# An antibody Fv against a helical surface of a Burkholderia bacteriophage protein

The surface covered by this Fv was a largely helical face of a bacteriophage protein from Burkholderia. It offered a patch of methionine and leucine side chains, an acidic stretch where a loop entered a helix, and a run of arginines along that helix, with the N-terminal segment nearby. All structures and effects on binding described here were computed by prediction, and none was measured.

Target sequence: MMDVKRSDFDGAVRKLLGAEAYESTVVLPQASIPAQCDAVARAMLLGELVSDDGEAIGIVRLIAQRLMRGVGAHGLISD

Starting Fv: VH: QVQLVQSGAEVKKPGASVKVSCKASGYTLTGYLMHWVRQAPGQGLEWMGYIFLRGGKTKYNEKFRGKATMTSDTSASTAYMELSSLRSDDTAVYYCAREDLFLPGEFYWGQGTTVTVSS VL: DIVMTQSPSTLSASVGDRVTITCKASQDIYMATAWYQQKPGKAPKLLISDADYLQSGVPSRFSGSGSGTEFTLTISSLQPDDFATYFCQQALDLRWTFGQGTKLEIK

The predicted pose of the binder on its target:
């Protein structure tokens, strides 16, 4: 079993934030993942998610949780 | 440091309702979901739904739609679950469980509230 | 819903034994599995999150492994305090589902 694919993570963030907000989080390839996780968490807190897709939320939160444990994105997200 | 304290045990007759509370202490600034889980005597754990503390959005397990109503009071850091039209098979321990947005693997459980429905 | 099928339902073992409990998911849930210990009259206690991440304060004899659809909880050398019921949980989506439980009894 592979870790979360990058396209699945990107798709989940885009689904939850919407296209415009998603694009504002894509600054640098590797640096964008923590910022995207933070953007989703903030949107959840403020009630601003454009989708309530549970799997998308779960994928983003899985990555965010492991980042907070110090696991690099390479160990969590595959190409 | 996170504690979830639930309201005390309840004994109810069929047809009555009950409202269980779950108060979070220890901090108030992080976003979280409050899940509700029941456990009938001698049985496993059964997810009932969740509520976002902020904004009050809910998601219910279809089995409990119409039976359970989840609400929150953000200023009191308290989530509530009301069970209506109680039947004897609603007898169970009801747990609240908190899922933090920003803390990896942090699922905090309340001590449980026993609801007994008997004639 | 994502179904978690746990086995065995009951396991008899002695202090010092190595025990393994298995949980199978009805679909790929990556590593989004948690394991709980529950003693009578108590709330479930989280042991392991993300399939293999041991929680603070949990003895190192507990370990988890697996990804995708099959997950295991292992106790390397059973202690008297470990006799309890164990549950797996999928935590991929926000609609939690649990295994049926495994009652670990003293032989």
């Amino acid at each position: 079993m592979m870790d979360v694919k990058r396209s699945d993570f990107d798709g989940a963030v885009r689904k939850l934030l919407g296209a415009e907000a998603y694009e504002s989080t894509v600054v640098l390839p590797q640096a964008s993942i923590p910022a995207q996780c933070d953007a989703v968490a903030r949107a959840m807190l403020l009630g601003e998610l454009v989708s309530d897709d549970g799997e998308a939320i779960g994928i983003v939160r899985l990555i965010a949780q492991r980042l907070m444990r110090g696991v690099g994105a390479h160990g969590l997200i595959s190409d | 440091q996170v504690q979830l304290v639930q309201s005390g045990a309840e004994v109810k007759k069929p047809g009555a309702s009950v409202k269980v509370s779950c108060k979070a202490s220890g901090y108030t600034l992080t976003g979280y979901l409050m899940h509700w889980v029941r456990q009938a005597p001698g049985q496993g754990l059964e997810w009932m739904g969740y509520i976002f503390l902020r904004g009050g959005k809910t998601k219910y397990n279809e089995k409990f739609r119409g039976k359970a109503t989840m609400t929150s009071d953000t200023s009191a850091s308290t989530a509530y679950m009301e069970l209506s039209s109680l039947r004897s098979d609603d007898t169970a321990v009801y747990y609240c469980a908190r899922e933090d947005l920003f803390l990896p693997g942090e699922f905090y459980w309340g001590q449980g509230t026993t609801v007994t429905v008997s004639s | 819903d994502i179904v978690m099928t746990q086995s065995p339902s009951t396991l008899s073992a002695s202090v010092g034994d190595r025990v393994t409990i298995t949980c199978k998911a009805s679909q790929d849930i990556y590593m989004a599995t948690a394991w709980y210990q529950q003693k009578p009259g108590k709330a479930p206690k989280l042991l392991i999150s993300d399939a293999d991440y041991l929680q603070s304060g949990v003895p190192s004899r507990f370990s988890g492994s697996g990804s995708g659809t099959e997950f295991t909880l292992t106790i390397s050398s059973l202690q008297p305090d470990d006799f309890a019921t164990y549950f797996c949980q999928q935590a991929l989506d926000l609609r939690w589902t649990f295994g049926q439980g495994t009652k670990l009894e003293i032989k």

Binder residues carry H: for the heavy chain or L: for the light chain, and unprefixed residues belong to the target. Numbering is sequential along each chain, not by an antibody scheme.

In the starting model, CDR-H2 lay against Met44, Leu45 and Leu46, while CDR-H3 reached from Ala41 to Arg69 and paired H:Glu99 with Arg61. CDR-L3 covered Gly54, Glu55 and Ile57, and CDR-L1 met Val4 and Leu62. Each trial edited the best design so far, called the baseline, and was compared with it.

## The heavy-chain edge near Gly47

The first trial combined H:Leu33→Ile with H:Gly55→Thr, and the pair was predicted to stabilize the complex. Position H:33, in CDR-H1, only grazed Arg61 with either side chain. In CDR-H2, the glycine had made no consistent contact, whereas threonine rested against Gly47. Nearby, H:Lys57 also settled on Gly47, and H:Lys59 on Asp52. A closer fit of CDR-H2 seemed the likeliest explanation, although neither edit was tested alone. Both were carried forward.

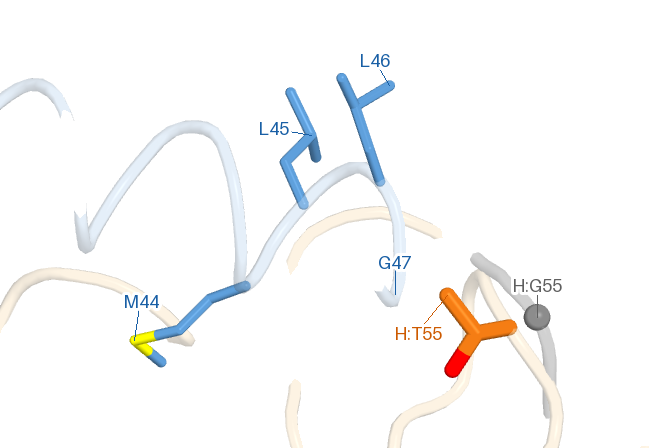
H:Gly55→Thr, with the old residue in gray, the new side chain in orange, and target residues Met44, Leu45, Leu46 and Gly47 in blue. Dashes in these pictures mark polar contacts in a single prediction; the text goes by what most predictions agree on, which may be fewer bonds.

## CDR-L3 at the start of the helix

For L:Leu94→Gly, the predicted verdict was that binding worsened greatly. The leucine had leaned on Ile57 while its backbone hydrogen-bonded to the backbone of Gly54. With glycine, the Fv could not be placed reliably on the target. Removing the side chain probably cost both packing and the conformational restraint that helped present that backbone. The baseline stood.

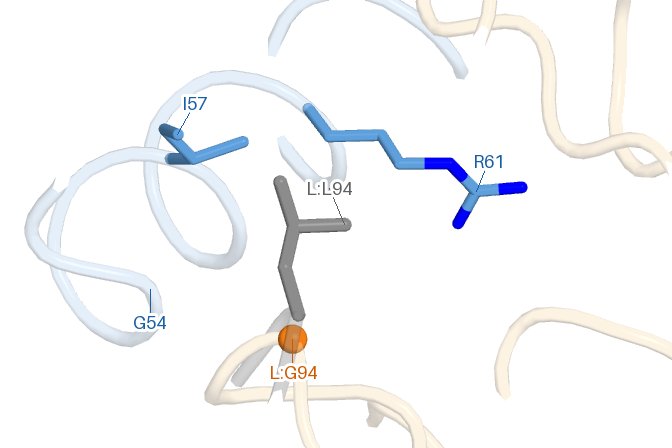
L:Leu94→Gly beside target residues Gly54, Ile57 and Arg61.

At the same position, the computed binding call for L:Leu94→Thr was a gain. Threonine preserved the backbone hydrogen bond and the Ile57 contact, and added packing against Gly54. The heavy chain gained too: H:Phe52 reached Leu45, H:Lys59 hydrogen-bonded to the Asp52 backbone, and H:Glu99 packed against Arg61. A compact, β-branched residue may have steadied the loop while letting the Fv sit closer. This design became the baseline.

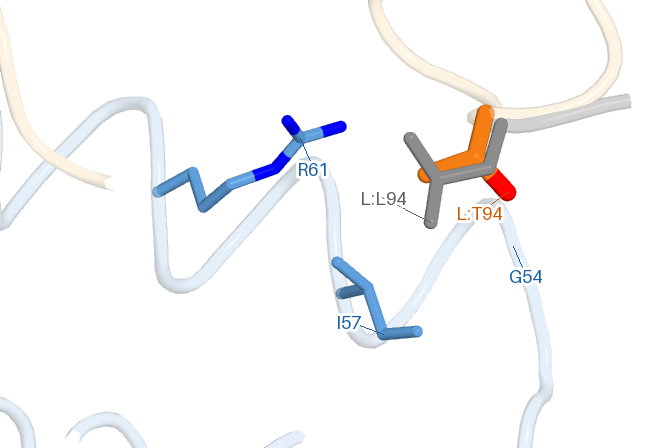
L:Leu94→Thr with Gly54, Ile57 and Arg61 of the target.

## Hydrophobic contacts from both chains

Together, H:Phe52→Val and L:Tyr30→Leu were predicted to destabilize the complex severely. In the baseline, the CDR-H2 phenylalanine covered Met44 and Leu45. The CDR-L1 tyrosine lay against Asp3, Val4 and Leu62 and hydrogen-bonded to Asp8. The variant gave no trustworthy binding geometry. Smaller aliphatic groups plausibly failed to fill the space of the rings, but this trial could not apportion the damage, and neither edit was kept.

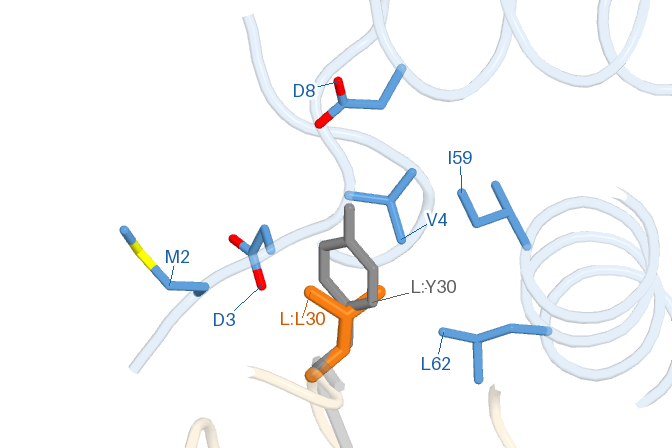
L:Tyr30→Leu among target residues Met2, Asp3, Val4, Asp8, Ile59 and Leu62.

Modelled binding worsened sharply with L:Leu92→Phe. This CDR-L3 leucine had fitted against Glu55, Gly58 and Ile59, and phenylalanine no longer touched Gly58. The hydrogen bond from L:Gln27 to Glu55 disappeared, as did the packing of H:Phe52 on Leu45 and H:Lys59 on Asp52, though H:Lys57 picked up Asp52. Glycine leaves a shallow hollow on a helix, and I suspect the rigid ring fitted it poorly and shifted the Fv. Leucine stayed.

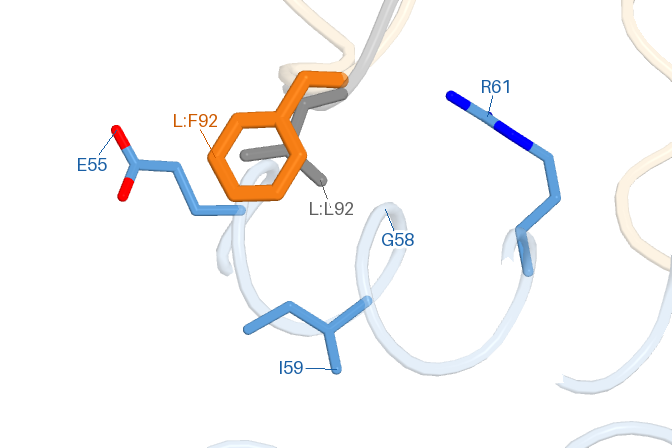
L:Leu92→Phe against target residues Glu55, Gly58, Ile59 and Arg61.

## The heavy chain around Met44 and Arg61

The call for H:Gly31→Thr was essentially no change in predicted binding. The glycine, in CDR-H1, had only brushed Leu45, and threonine found no lasting partner. The position apparently lay too far out on the rim for a small side chain to matter, and the edit was not adopted.

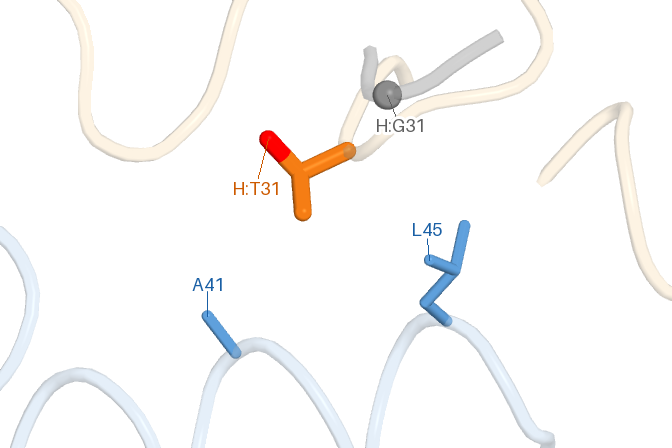
H:Gly31→Thr near target residues Ala41 and Leu45.

H:Ile33→Asp destabilized the modelled complex. Isoleucine, which in this baseline rested on Met44, gave way to a carboxylate that formed a salt bridge with Arg61. Other contacts rearranged: L:Asp50 gained a bridge to Arg66, for instance, while H:Leu103 lost its backbone hydrogen bond to Gln65 and L:Asp93 left Glu55. Since Arg61 already had H:Glu99 as a partner, another acid probably did not repay the cost of shedding its water and giving up a nonpolar contact. Isoleucine was retained.

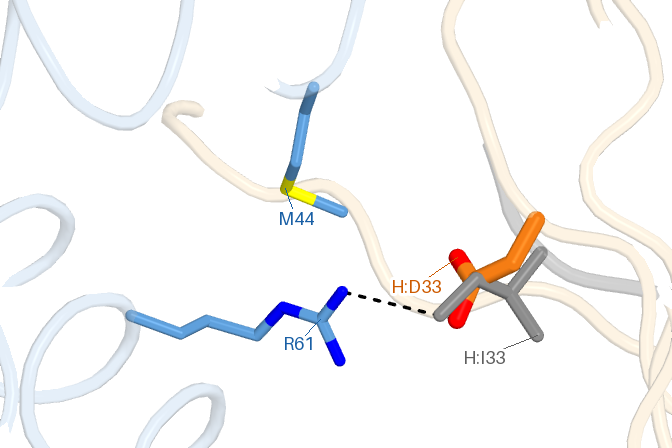
H:Ile33→Asp with target residues Met44 and Arg61.

The verdict on H:Leu101→Tyr, in CDR-H3, was weaker predicted binding. Tyrosine kept the leucine's contacts with Met44 and Arg61 and extended to Ala64. Elsewhere, L:Asp50 gained packing on Arg69, but H:Phe52 came away from Leu45. The extra bulk may have disturbed the fit over the neighbouring hydrophobic patch, and the baseline was left alone.

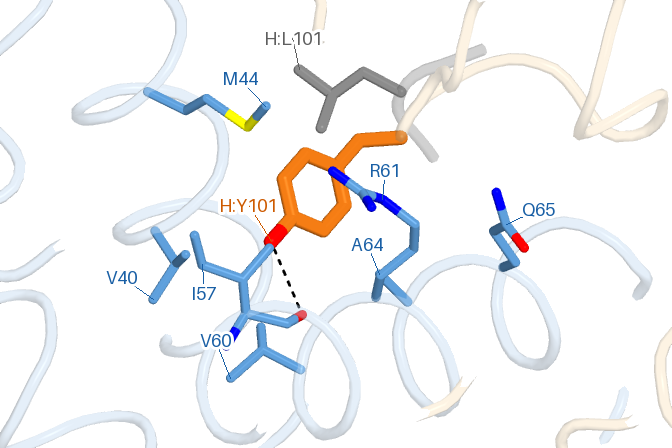
H:Leu101→Tyr amid target residues including Met44, Arg61 and Ala64.

## The light chain along the helix

The computed call for L:Tyr30→Thr was a large loss of binding. Tyrosine had spanned the N-terminal segment and Leu62, and with threonine no dependable docked arrangement emerged. Here the position was edited alone, so replacing this residue was enough to undo the predicted interface, presumably because a short side chain could not reach both surfaces. Tyrosine remained.

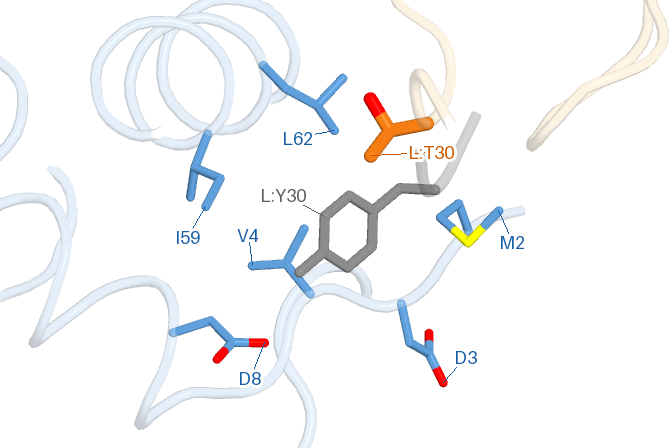
L:Tyr30→Thr with the target's Met2, Asp3, Val4, Asp8, Ile59 and Leu62.

L:Thr94→Arg was predicted to destabilize the complex strongly. The threonine's backbone hydrogen bond and its packing on Gly54 and Ile57 were gone, and the new positive charge stood close to Arg61. H:Phe52 lost Leu45, and H:Lys59 lost its packing and backbone hydrogen bond at Asp52. New contacts, including a salt bridge from L:Asp50 to Arg61, did not compensate. Repulsion and size probably both counted against arginine, and threonine was kept.

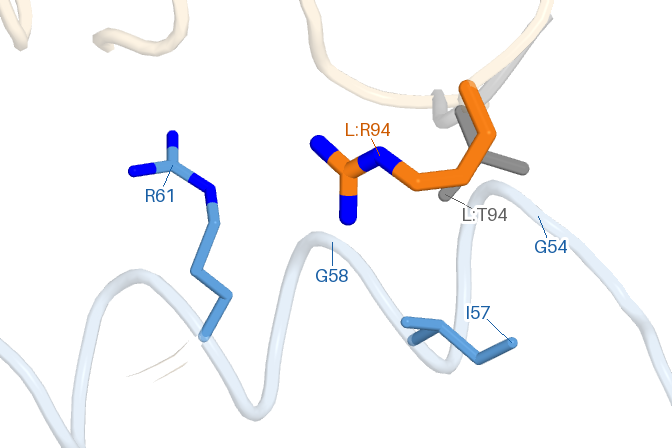
L:Thr94→Arg beside target residues Gly54, Ile57, Gly58 and Arg61.

## Around Gln65 and the N-terminal segment

With H:Leu103→His, predicted binding worsened. The backbone hydrogen bond from this CDR-H3 position to Gln65 survived, so the direct contact did not explain the result. H:Pro104 did lose its packing on Arg69, as did H:Phe52 on Leu45, which suggested a change in how the heavy chain sat. The edit was dropped.

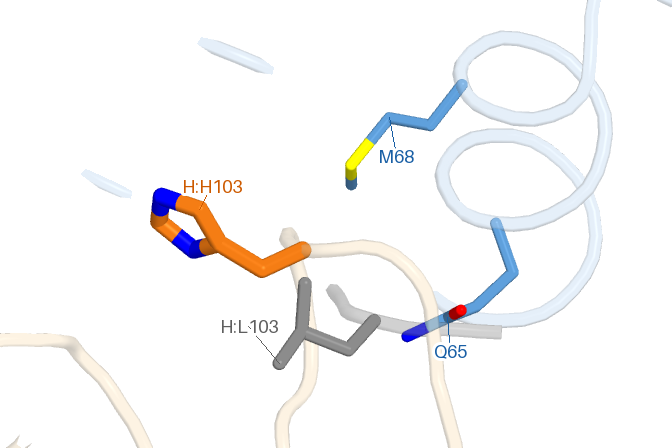
H:Leu103→His near target residues Gln65 and Met68.

For L:Tyr30→Phe together with L:Ser49→Tyr, the modelled binding call was a loss. Phenylalanine still lay against Asp3, Val4 and Leu62 but lacked the hydroxyl to bond with Asp8, and L:Asp28 gained a contact with Met2. Framework position L:49 only skimmed Arg69 before and after. Either the missing hydroxyl or the bulkier framework residue could have been responsible, and neither edit was retained. The loss was milder than with threonine at L:30, consistent with the ring doing much of the work.

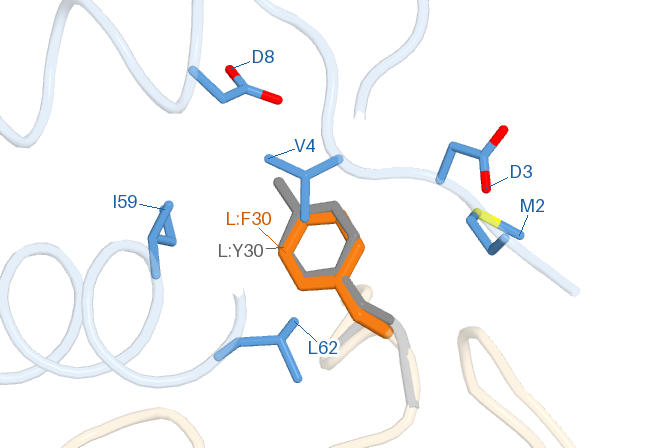
L:Tyr30→Phe among target residues including Asp3, Val4, Asp8 and Leu62.

H:Phe102→Leu left the predicted stability of the complex about the same. This CDR-H3 phenylalanine had touched Ala41 and Arg61, while leucine touched only Ala41. A medium-sized hydrophobic side chain seemed sufficient here, but with no clear advantage the baseline kept phenylalanine.

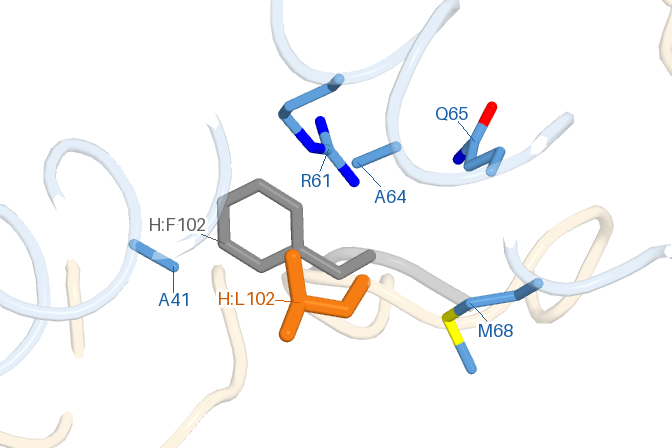
H:Phe102→Leu with target residues Ala41, Arg61, Ala64, Gln65 and Met68.

The verdict on L:Met31→Glu, in CDR-L1, was improved binding in the prediction. Methionine had rested on the target's Met1, whereas glutamate lay against Leu62 and formed a salt bridge with Arg66. L:Asp28 gained packing on Met2 and L:Asp50 on Arg69. Glutamate probably suited the site because its methylenes could cover the leucine while its carboxylate reached the arginine. L:Tyr30 lost its hydrogen bond to Asp8, suggesting that this bond was dispensable. The edit joined the baseline.

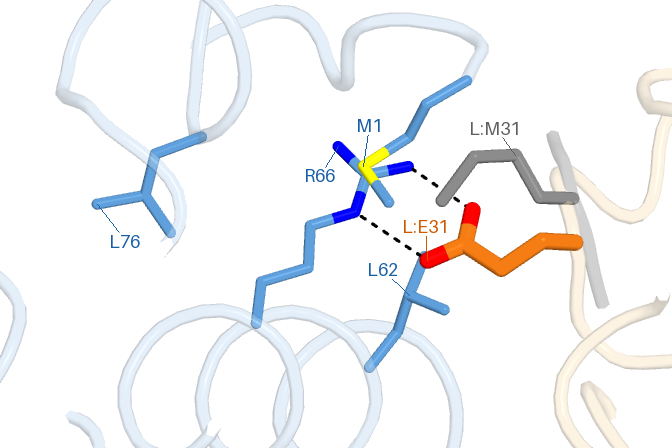
L:Met31→Glu with target residues Met1, Leu62, Arg66 and Leu76.

For L:Asp28→Leu, in the same loop, the computed binding call was no real change. Both side chains lay against Met2. H:Leu101 gained a contact with Arg61, while L:Tyr30 lost one with Asp3. This edge of the interface seemed to accept an acid or a hydrophobe about equally, and aspartate stayed.

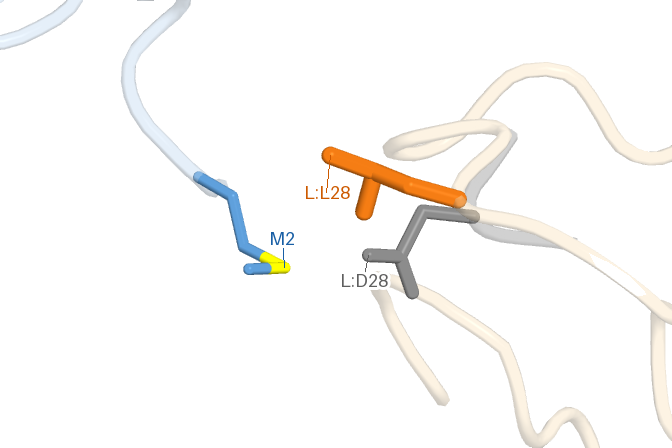
L:Asp28→Leu next to the target's Met2.

## What this surface wanted from a binder

The best design carried H:Leu33→Ile, H:Gly55→Thr, L:Leu94→Thr and L:Met31→Glu. It was predicted to bind far better than the starting Fv, with a confidently modelled interface.

Final Fv: VH: QVQLVQSGAEVKKPGASVKVSCKASGYTLTGYIMHWVRQAPGQGLEWMGYIFLRTGKTKYNEKFRGKATMTSDTSASTAYMELSSLRSDDTAVYYCAREDLFLPGEFYWGQGTTVTVSS VL: DIVMTQSPSTLSASVGDRVTITCKASQDIYEATAWYQQKPGKAPKLLISDADYLQSGVPSRFSGSGSGTEFTLTISSLQPDDFATYFCQQALDTRWTFGQGTKLEIK

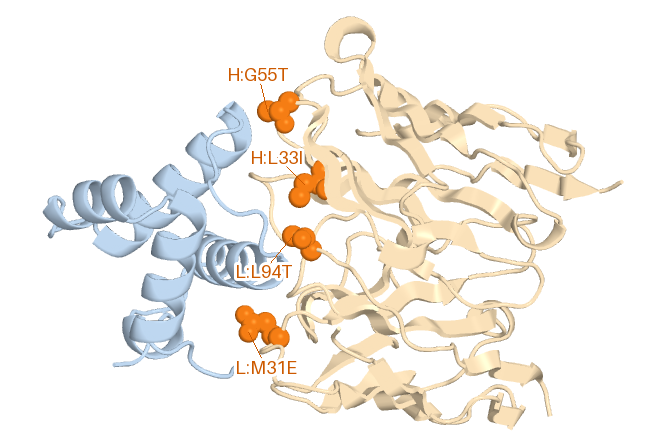
The whole final complex, with the target in pale blue, the binder in pale orange, and side chains that differ from the start as orange spheres.

The predictions were most demanding of the light chain. They favored an aromatic ring at L:30, with tyrosine in the best design, between the N-terminal segment and Leu62. They also favored leucine at L:92 over Gly58, compact threonine at L:94 against Gly54 and Ile57, and glutamate at L:31 facing Arg66.

On the heavy chain, the favored designs covered Met44 and Leu45 with nonpolar H:Ile33, H:Phe52 and H:Leu101, and kept leucine at H:103. Salt bridges from H:Lys59 to Asp52, H:Glu99 to Arg61 and L:Asp50 to Arg69 completed the interface, though those residues were never edited. H:31, H:102 and L:28 tolerated the substitutions tried.

The predictions argued against shortening L:30, putting larger rings at L:92 or H:101, and using glycine or arginine at L:94. They likewise disfavored histidine at H:103, and aspartate at H:33 even though it made a salt bridge. On the whole, they favored new contacts that left the existing packing on Met44 and Leu45 intact.